Researcher: The target is a methyltransferase from Rhodospirillaceae: MAQLTTGIRAVLSHPLAYEAVQYLVGAKRCHRMILERHIKPVQGERILDIGCGPAEILRLLPAVDYVGIDASESYLARARASFGDRGRFLLGRISAAIGAGLGPFDLALAIGVLHHLDDDEALSLFDDAYQALAPGGRLFTADPCYFPGQSWLHRFVISKDRGQNVRTIPAYLRLASGRFPEVRQHLIHITLPFPHSICILEGRKPEATSDDAARAASHSCSDS

The starting minibinder is: SDKPYFNPNKKLSKEEQILFIALFFVVDGIIELGENGFDKEEFDFLLKIGMRLYDRLEELAKQ

Co-folded model of the target and the binder:
Amino acid sequence: MAQLTTGIRAVLSHPLAYEAVQYLVGAKRCHRMILERHIKPVQGERILDIGCGPAEILRLLPAVDYVGIDASESYLARARASFGDRGRFLLGRISAAIGAGLGPFDLALAIGVLHHLDDDEALSLFDDAYQALAPGGRLFTADPCYFPGQSWLHRFVISKDRGQNVRTIPAYLRLASGRFPEVRQHLIHITLPFPHSICILEGRKPEATSDDAARAASHSCSDS
Amino acid sequence: SDKPYFNPNKKLSKEEQILFIALFFVVDGIIELGENGFDKEEFDFLLKIGMRLYDRLEELAKQ
């Protein structure tokens, strides 16, 4: 199991510490920029948020059909307390949403997740996300990365990241391309308050053929 | 269409580098308080320092 909950769990248990850290690292500004410029969620989309934590991203989303999944009960308790009428919050992995009959989804998010996963876990995430997506659906990931020509200061900050699997851009791309036939990549540099670099990946599940579209329309009428 | 929040061609001054490193360690200290035993006086001290560093970095970024 990834170590997402140990350090973050302690900080999230102290609301003052959590709020101070989020402020000093500029988390809201970063998330807003990624959502507005790259993810561009659409009102009414069915969204699966993989590793949702306390689901603070919901403050920045339009009205959507939201399902959040996390391995931490303490994060999900906070998510339900803050946003209980805005979505469903499930303990476990993507398989829990599939097993509950949720989806298919138009958009899946894994923000700050891959760099906490080893290669086998990351490949499983891509496989499960692909299965959970509707035809034409998309997966977005955002994680810190190493790249050639990166300044010493950026490398220092990233080397102290609490995730154990910060990767190069080609390494992230190889993992995504093992499952998604179409992957687009973006690199973001952030200065305030920390100089660090984020690799964004967008994987898109192929659109349905005319036969698949007819079959999918039939199933959506009977879902529930 | 790509207008990065940080211009990758901007060369950080030594002052900016020192301030970023200091802010990083203040943030790490606050995280450790949340993980290992929260002390309000230590937290308030670290937050005060962190906010001053943040504000100075914002000033420099506007120049």
């Amino acid at each position: 199991m990834a170590q997402l909950t140990t350090g973050i769990r302690a900080v999230l248990s102290h609301p003052l510490a959590y709020e101070a850290v989020q402020y000093l690292v500029g988390a809201k500004r970063c998330h807003r920029m990624i959502l507005e410029r790259h993810i561009k969620p659409v009102q009414g989309e069915r969204i699966l948020d993989i590793g949702c934590g306390p689901a603070e991203i919901l403050r920045l989303l339009p009205a959507v059909d939201y399902v959040g999944i996390d391995a931490s009960e303490s994060y999900l308790a906070r998510a339900r307390a803050s946003f209980g009428d805005r979505g469903r919050f499930l303990l476990g992995r993507i398989s829990a949403a599939i097993g509950a009959g949720l989806g298919p989804f138009d958009l899946a998010l894994a923000i700050g997740v891959l760099h906490h996963l080893d290669d086998d876990e990351a490949l499983s995430l891509f496989d499960d996300a692909y299965q959970a997506l509707a035809p034409g659906g998309r997966l977005f990931t955002a994680d810190p990365c190493y790249f050639p020509g990166q300044s010493w200061l950026h490398r220092f900050v990233i080397s102290k990241d609490r995730g154990q699997n910060v990767r190069t851009i080609p390494a992230y791309l190889r993992l995504a391309s093992g499952r998604f036939p179409e992957v687009r990549q973006h690199l973001i540099h952030i200065t305030l308050p920390f100089p660090h670099s984020i690799c964004i990946l967008e994987g898109r599940k192929p659109e349905a053929t005319s036969d698949d579209a007819a079959r999918a329309a039939s199933h959506s009428c009977s879902d529930s | 269409s790509d207008k990065p929040y940080f211009n990758p061609n901007k060369k950080l001054s030594k002052e900016e580098q020192i301030l970023f490193i200091a802010l990083f360690f203040v943030v790490d200290g606050i995280i450790e308080l949340g993980e290992n035993g929260f002390d309000k006086e230590e937290f308030d001290f670290l937050l005060k320092i962190g906010m001053r560093l943040y504000d100075r970095l914002e000033e420099l970024a506007k120049q």

Modeller: All structures and binding changes discussed here are computational predictions, not experimental observations.

Researcher: What does V27I do? The binder's Val27, in helix 1, lies against target Val21, Leu24 and Val25.

Modeller: Predicted binding is about the same. Isoleucine keeps target Val21 and Leu24 but loses Val25, so the extra carbon appears tolerated without benefit. The starting design remains the incumbent, the best so far.

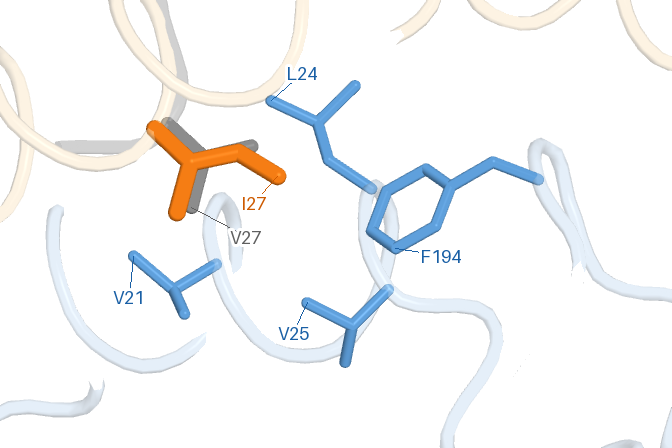
V27I is shown with the old side chain gray, the new one orange, and target Val21, Leu24, Val25 and Phe194 blue. Throughout, dashed lines are the polar contacts of just the one model drawn; only those that persist from model to model count as bonds in the text.

Researcher: And K3E+P4I? In the binder's opening loop, Lys3 has no lasting contact and Pro4 grazes target Arg37.

Modeller: This mutant is level with the incumbent in silico and is not kept. Glu3 finds no stable partner and Ile4 only brushes target Arg29, suggesting both positions are peripheral.

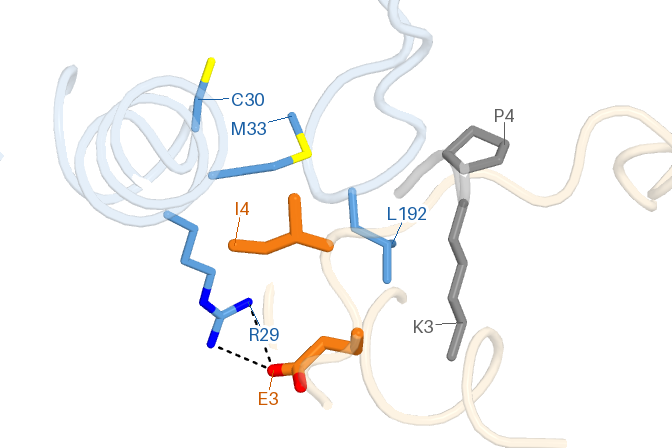
K3E+P4I appears near target Arg29, Cys30, Met33 and Leu192, with the old binder overlaid on the new pose.

Researcher: What about K3D+L23K? Besides the unengaged Lys3, it changes Leu23 in helix 1, which touches target Leu24 and Phe194.

Modeller: It is predicted to impair binding severely. No reliable bound arrangement emerges, so the new contacts are unknown. Burying lysine's charge among hydrophobic residues is a plausible cause, though the edits are not separated.

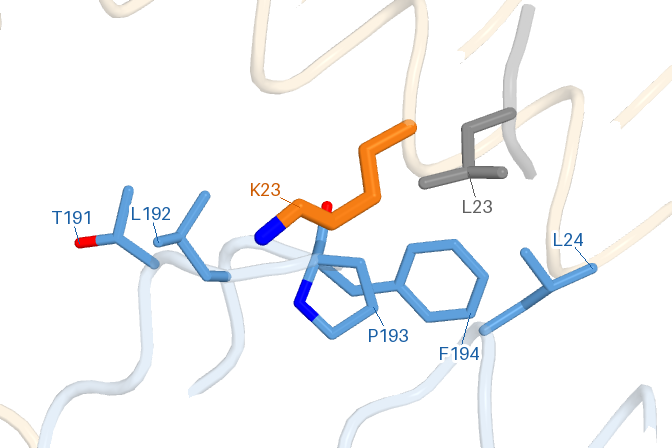
L23K is overlaid on the earlier pose, beside target Leu24 and Phe194.

Researcher: How does E35R+L47F fare? Glu35 forms a salt bridge with target Arg162, while Leu47, in helix 2, scarcely reaches target Ala20 and Leu24.

Modeller: It outperforms the incumbent in silico, and both edits carry forward. Arg35 gives up the salt bridge and rests on target Val11, while Phe47 settles against target Ala20, Tyr23 and Leu24. The ring may fill space that leucine left open, but neither edit can be credited alone.

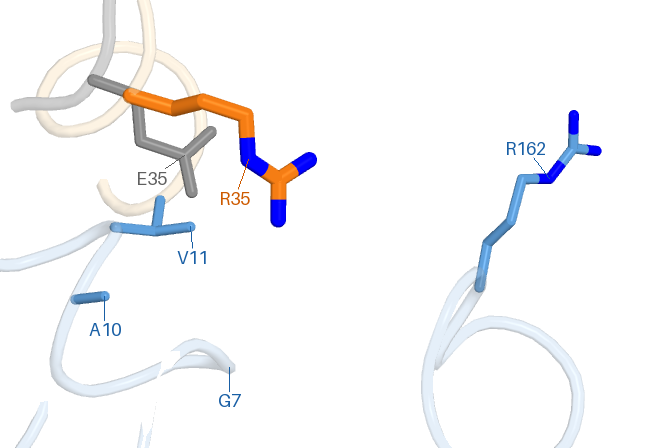
E35R is shown with target Gly7, Ala10, Val11 and Arg162.

Researcher: And P4A+F20M? Pro4 now skims target Thr191 and Leu192; Phe20, in helix 1, sits among target Leu153, Val157, Phe194 and Pro195.

Modeller: Expected affinity hardly moves, so the incumbent stays. Ala4 remains marginal, and Met20 meets target Leu153, Leu192, Pro193 and Pro195. This hydrophobic patch apparently does not require an aromatic ring.

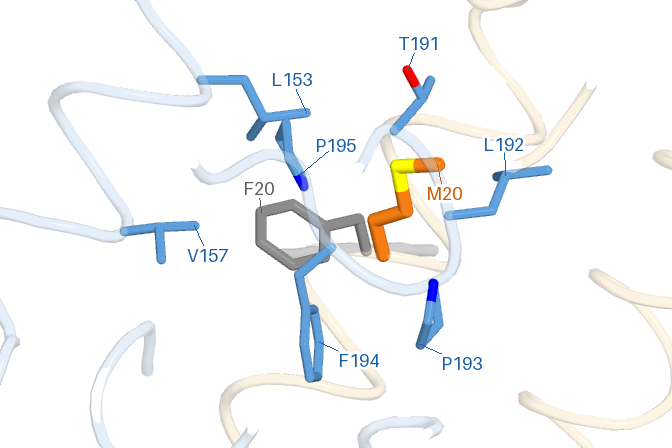
F20M is shown with target Leu153, Val157 and Thr191 through Pro195.

Researcher: What happens with I30T? Ile30, in helix 1, covers Ala17, Ala20 and Val21 on a target helix.

Modeller: Predicted binding is far weaker. Thr30 still reaches target Ala17 and Val21 but loses Ala20. Threonine probably covers this nonpolar surface less well and buries a hydroxyl without a good partner.

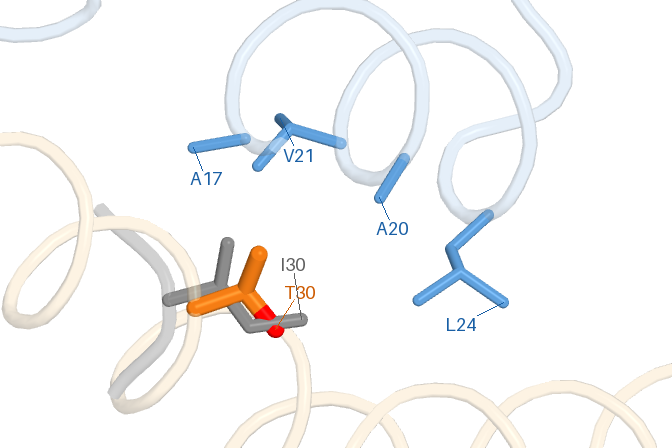
I30T faces target Ala17, Ala20, Val21 and Leu24.

Researcher: And F24Y? The binder's Phe24, also in helix 1, contacts target Phe156, Val157, Lys160 and Phe194.

Modeller: The mutant roughly matches the incumbent in silico and is set aside. Tyr24 loses target Val157 and Phe194, but keeping a ring against Phe156 and Lys160 seems sufficient.

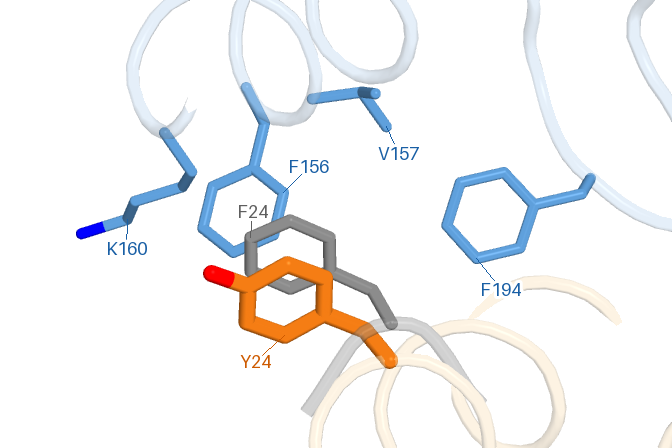
F24Y is shown beside target Phe156, Val157, Lys160 and Phe194.

Researcher: What about I31S? Further along that helix, Ile31 leans on target Leu12 and Val21.

Modeller: Predicted binding is essentially unchanged, and isoleucine stays. Ser31 only grazes those residues, while binder Arg35 picks up target Leu12. That may compensate, or position 31 may simply matter less than position 30.

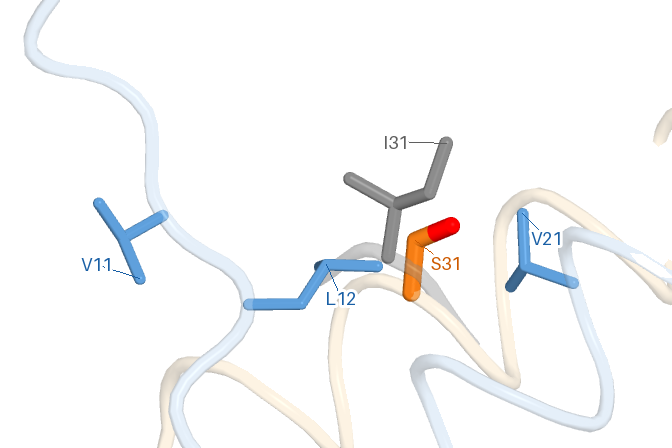
I31S appears with target Val11, Leu12 and Val21.

Researcher: How about Y5Q+L23Y? Tyr5, in the opening loop, touches target Arg29 and Leu192 and shares a backbone hydrogen bond with Thr191. Leu23 rests on target Leu24 and Phe194.

Modeller: This is expected to be a much weaker binder, with no dependable placement from which to read contacts. Tyrosine may be too bulky or polar for position 23, although Gln5 could contribute.

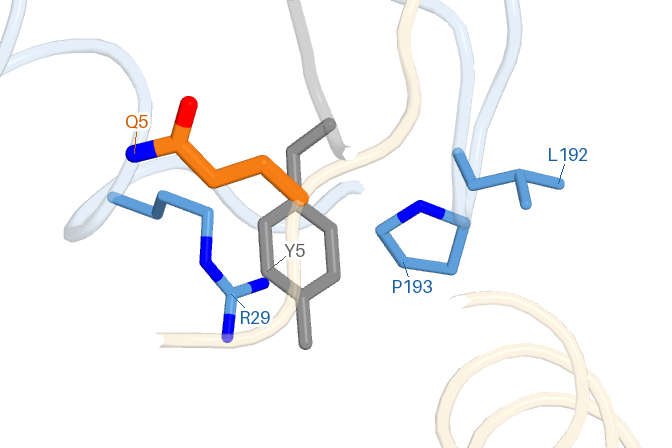
Y5Q is overlaid on the earlier pose, near target Arg29, Leu192 and Pro193.

Researcher: And Y5H alone, replacing that same tyrosine beside target Arg29, Thr191 and Leu192?

Modeller: Predicted affinity is similar, and the edit is not adopted. His5 makes no persistent contact, so the tyrosine looks dispensable. That points toward L23Y in the previous mutant, though histidine does not tell us how glutamine behaves.

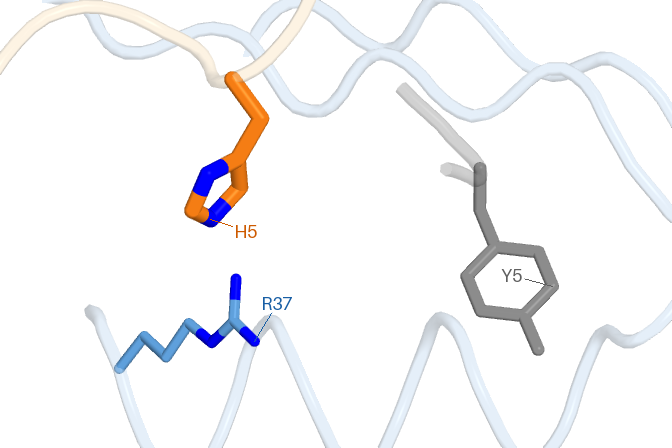
Y5H is shown with target Arg37, the old binder overlaid on the new pose.

Researcher: What does F20Y do? Phe20's partners are still target Leu153, Val157, Phe194 and Pro195.

Modeller: It is expected to reduce affinity. Tyr20 touches target Leu153 and the loop from Thr191 to Pro195, hydrogen bonding to the Thr191 backbone. However, binder Tyr5 loses its own bond to Thr191, and binder Phe6 loses target Arg29 and Ile190. The hydroxyl may gain its bond by unsettling the binder's loop.

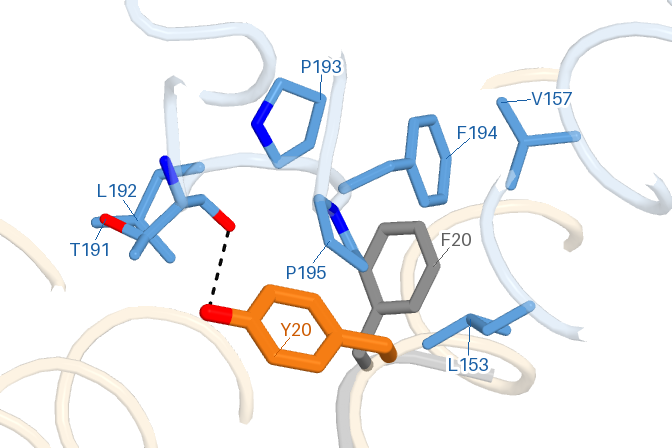
F20Y appears with target Leu153, Val157 and Thr191 through Pro195.

Researcher: And F20V, replacing the same ring between target Leu153, Val157, Phe194 and Pro195?

Modeller: It is predicted to improve binding and becomes the incumbent. Val20 retains all those partners except Val157. Elsewhere, binder Met51 takes over from Phe47 against target Tyr23. A compact hydrophobic residue may let the surfaces settle together more easily, but the contacts alone do not explain the gain.

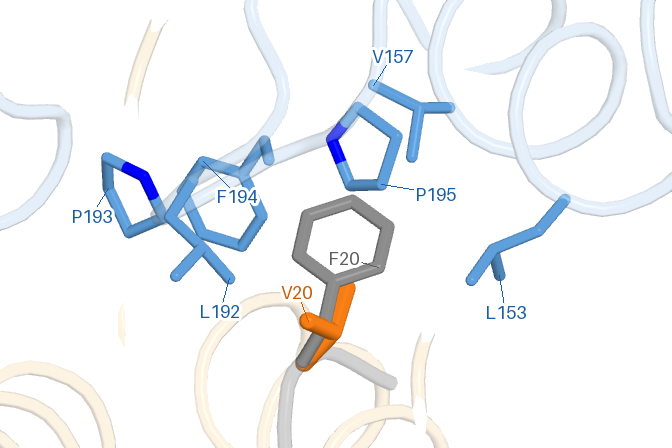
F20V is shown among target Leu153, Val157, Phe194 and Pro195.

Researcher: What about V20I+G50R? Val20 touches target Leu153, Phe194 and Pro195, and Gly50, in helix 2, just brushes target Leu24.

Modeller: It underperforms badly in silico, and the binder shifts position. Ile20 loses target Phe194, while Arg50 makes only glancing contact with target Leu24, Val25, Leu192 and Pro193. A long, charged side chain probably fits poorly in that nonpolar space, though isoleucine may share the blame.

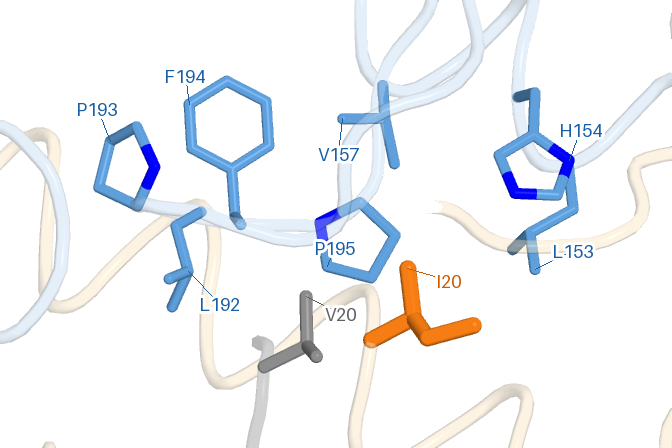
V20I appears with target Leu153, His154, Val157 and Leu192 through Pro195.

Researcher: And Y54I? Tyr54, in helix 2, lies against target Tyr23 and Leu24.

Modeller: Predicted binding is weaker. Ile54 keeps target Leu24 and gains Pro193 but loses Tyr23, as does binder Met51. The broad ring likely supports packing across this region better than a shorter, branched side chain.

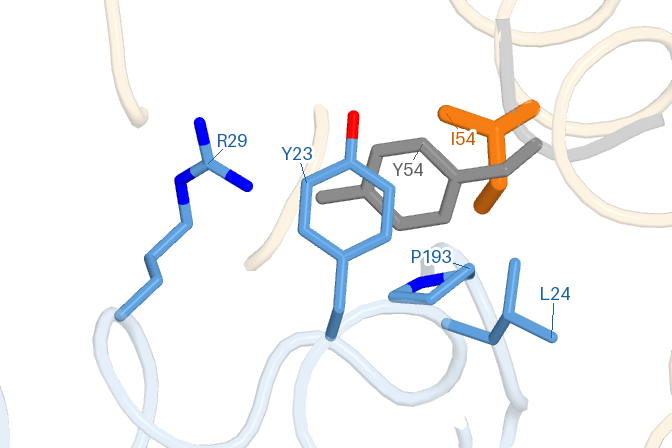
Y54I is shown with target Tyr23, Leu24, Arg29 and Pro193.

Researcher: How does V20I+F38A fare? Val20 sits against target Leu153, Phe194 and Pro195, while Phe38, in the loop between the helices, covers target His14 and Leu16.

Modeller: The mutant underperforms the incumbent in silico. Ile20 keeps valine's partners and adds target Leu192, but Ala38 has no lasting contact, and binder Lys40 also loses target Leu16. Removing the ring is the likelier cause, although neither edit is isolated.

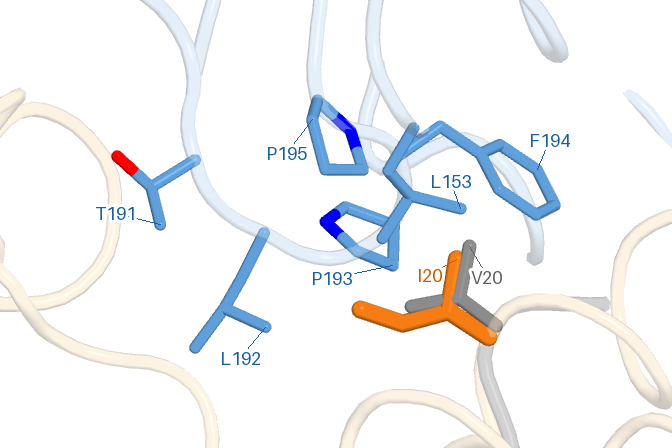
V20I is shown beside target Leu153 and Thr191 through Pro195.

Researcher: Which design is best overall?

Modeller: The one carrying F20V+E35R+L47F, which is expected to be a stronger binder than the start: SDKPYFNPNKKLSKEEQILVIALFFVVDGIIELGRNGFDKEEFDFLFKIGMRLYDRLEELAKQ

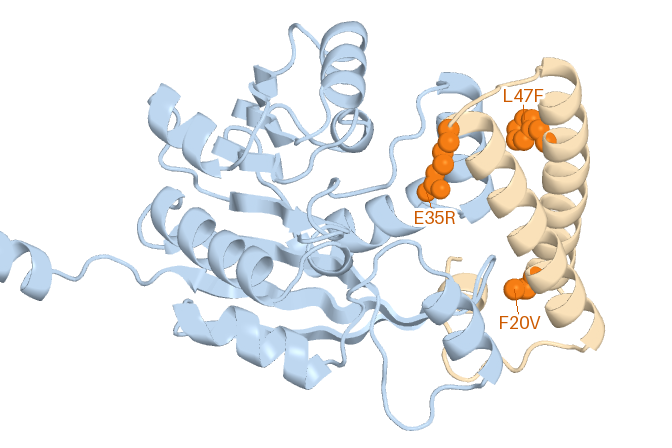
The whole complex shows the target pale blue and the binder pale orange, with the F20V+E35R+L47F side chains as orange spheres.

Researcher: What does this target want from a binder?

Modeller: The predictions favor well-fitted hydrophobic coverage. Binder Leu23, Val27, Ile30, Phe43, Phe47 and Tyr54 cover the target helix from Leu16 to Leu24, with the clearest support for a nonpolar residue at 30 and a ring at 54. A ring at 38 probably helps too. Against target Leu153, Phe194 and Pro195, compact valine is favored at binder position 20, while position 24 accepts phenylalanine or tyrosine beside target Phe156.

Binder Asp28 and Glu32 form modelled salt bridges with target Arg162, and binder Glu58 with target Arg29, though no mutant tests them. Binder positions 3, 4, 5 and 31 look tolerant. The predictions argue against threonine at 30, tyrosine at 20 and isoleucine at 54 and, less certainly because those edits come paired, against lysine or tyrosine at 23, arginine at 50 and alanine at 38.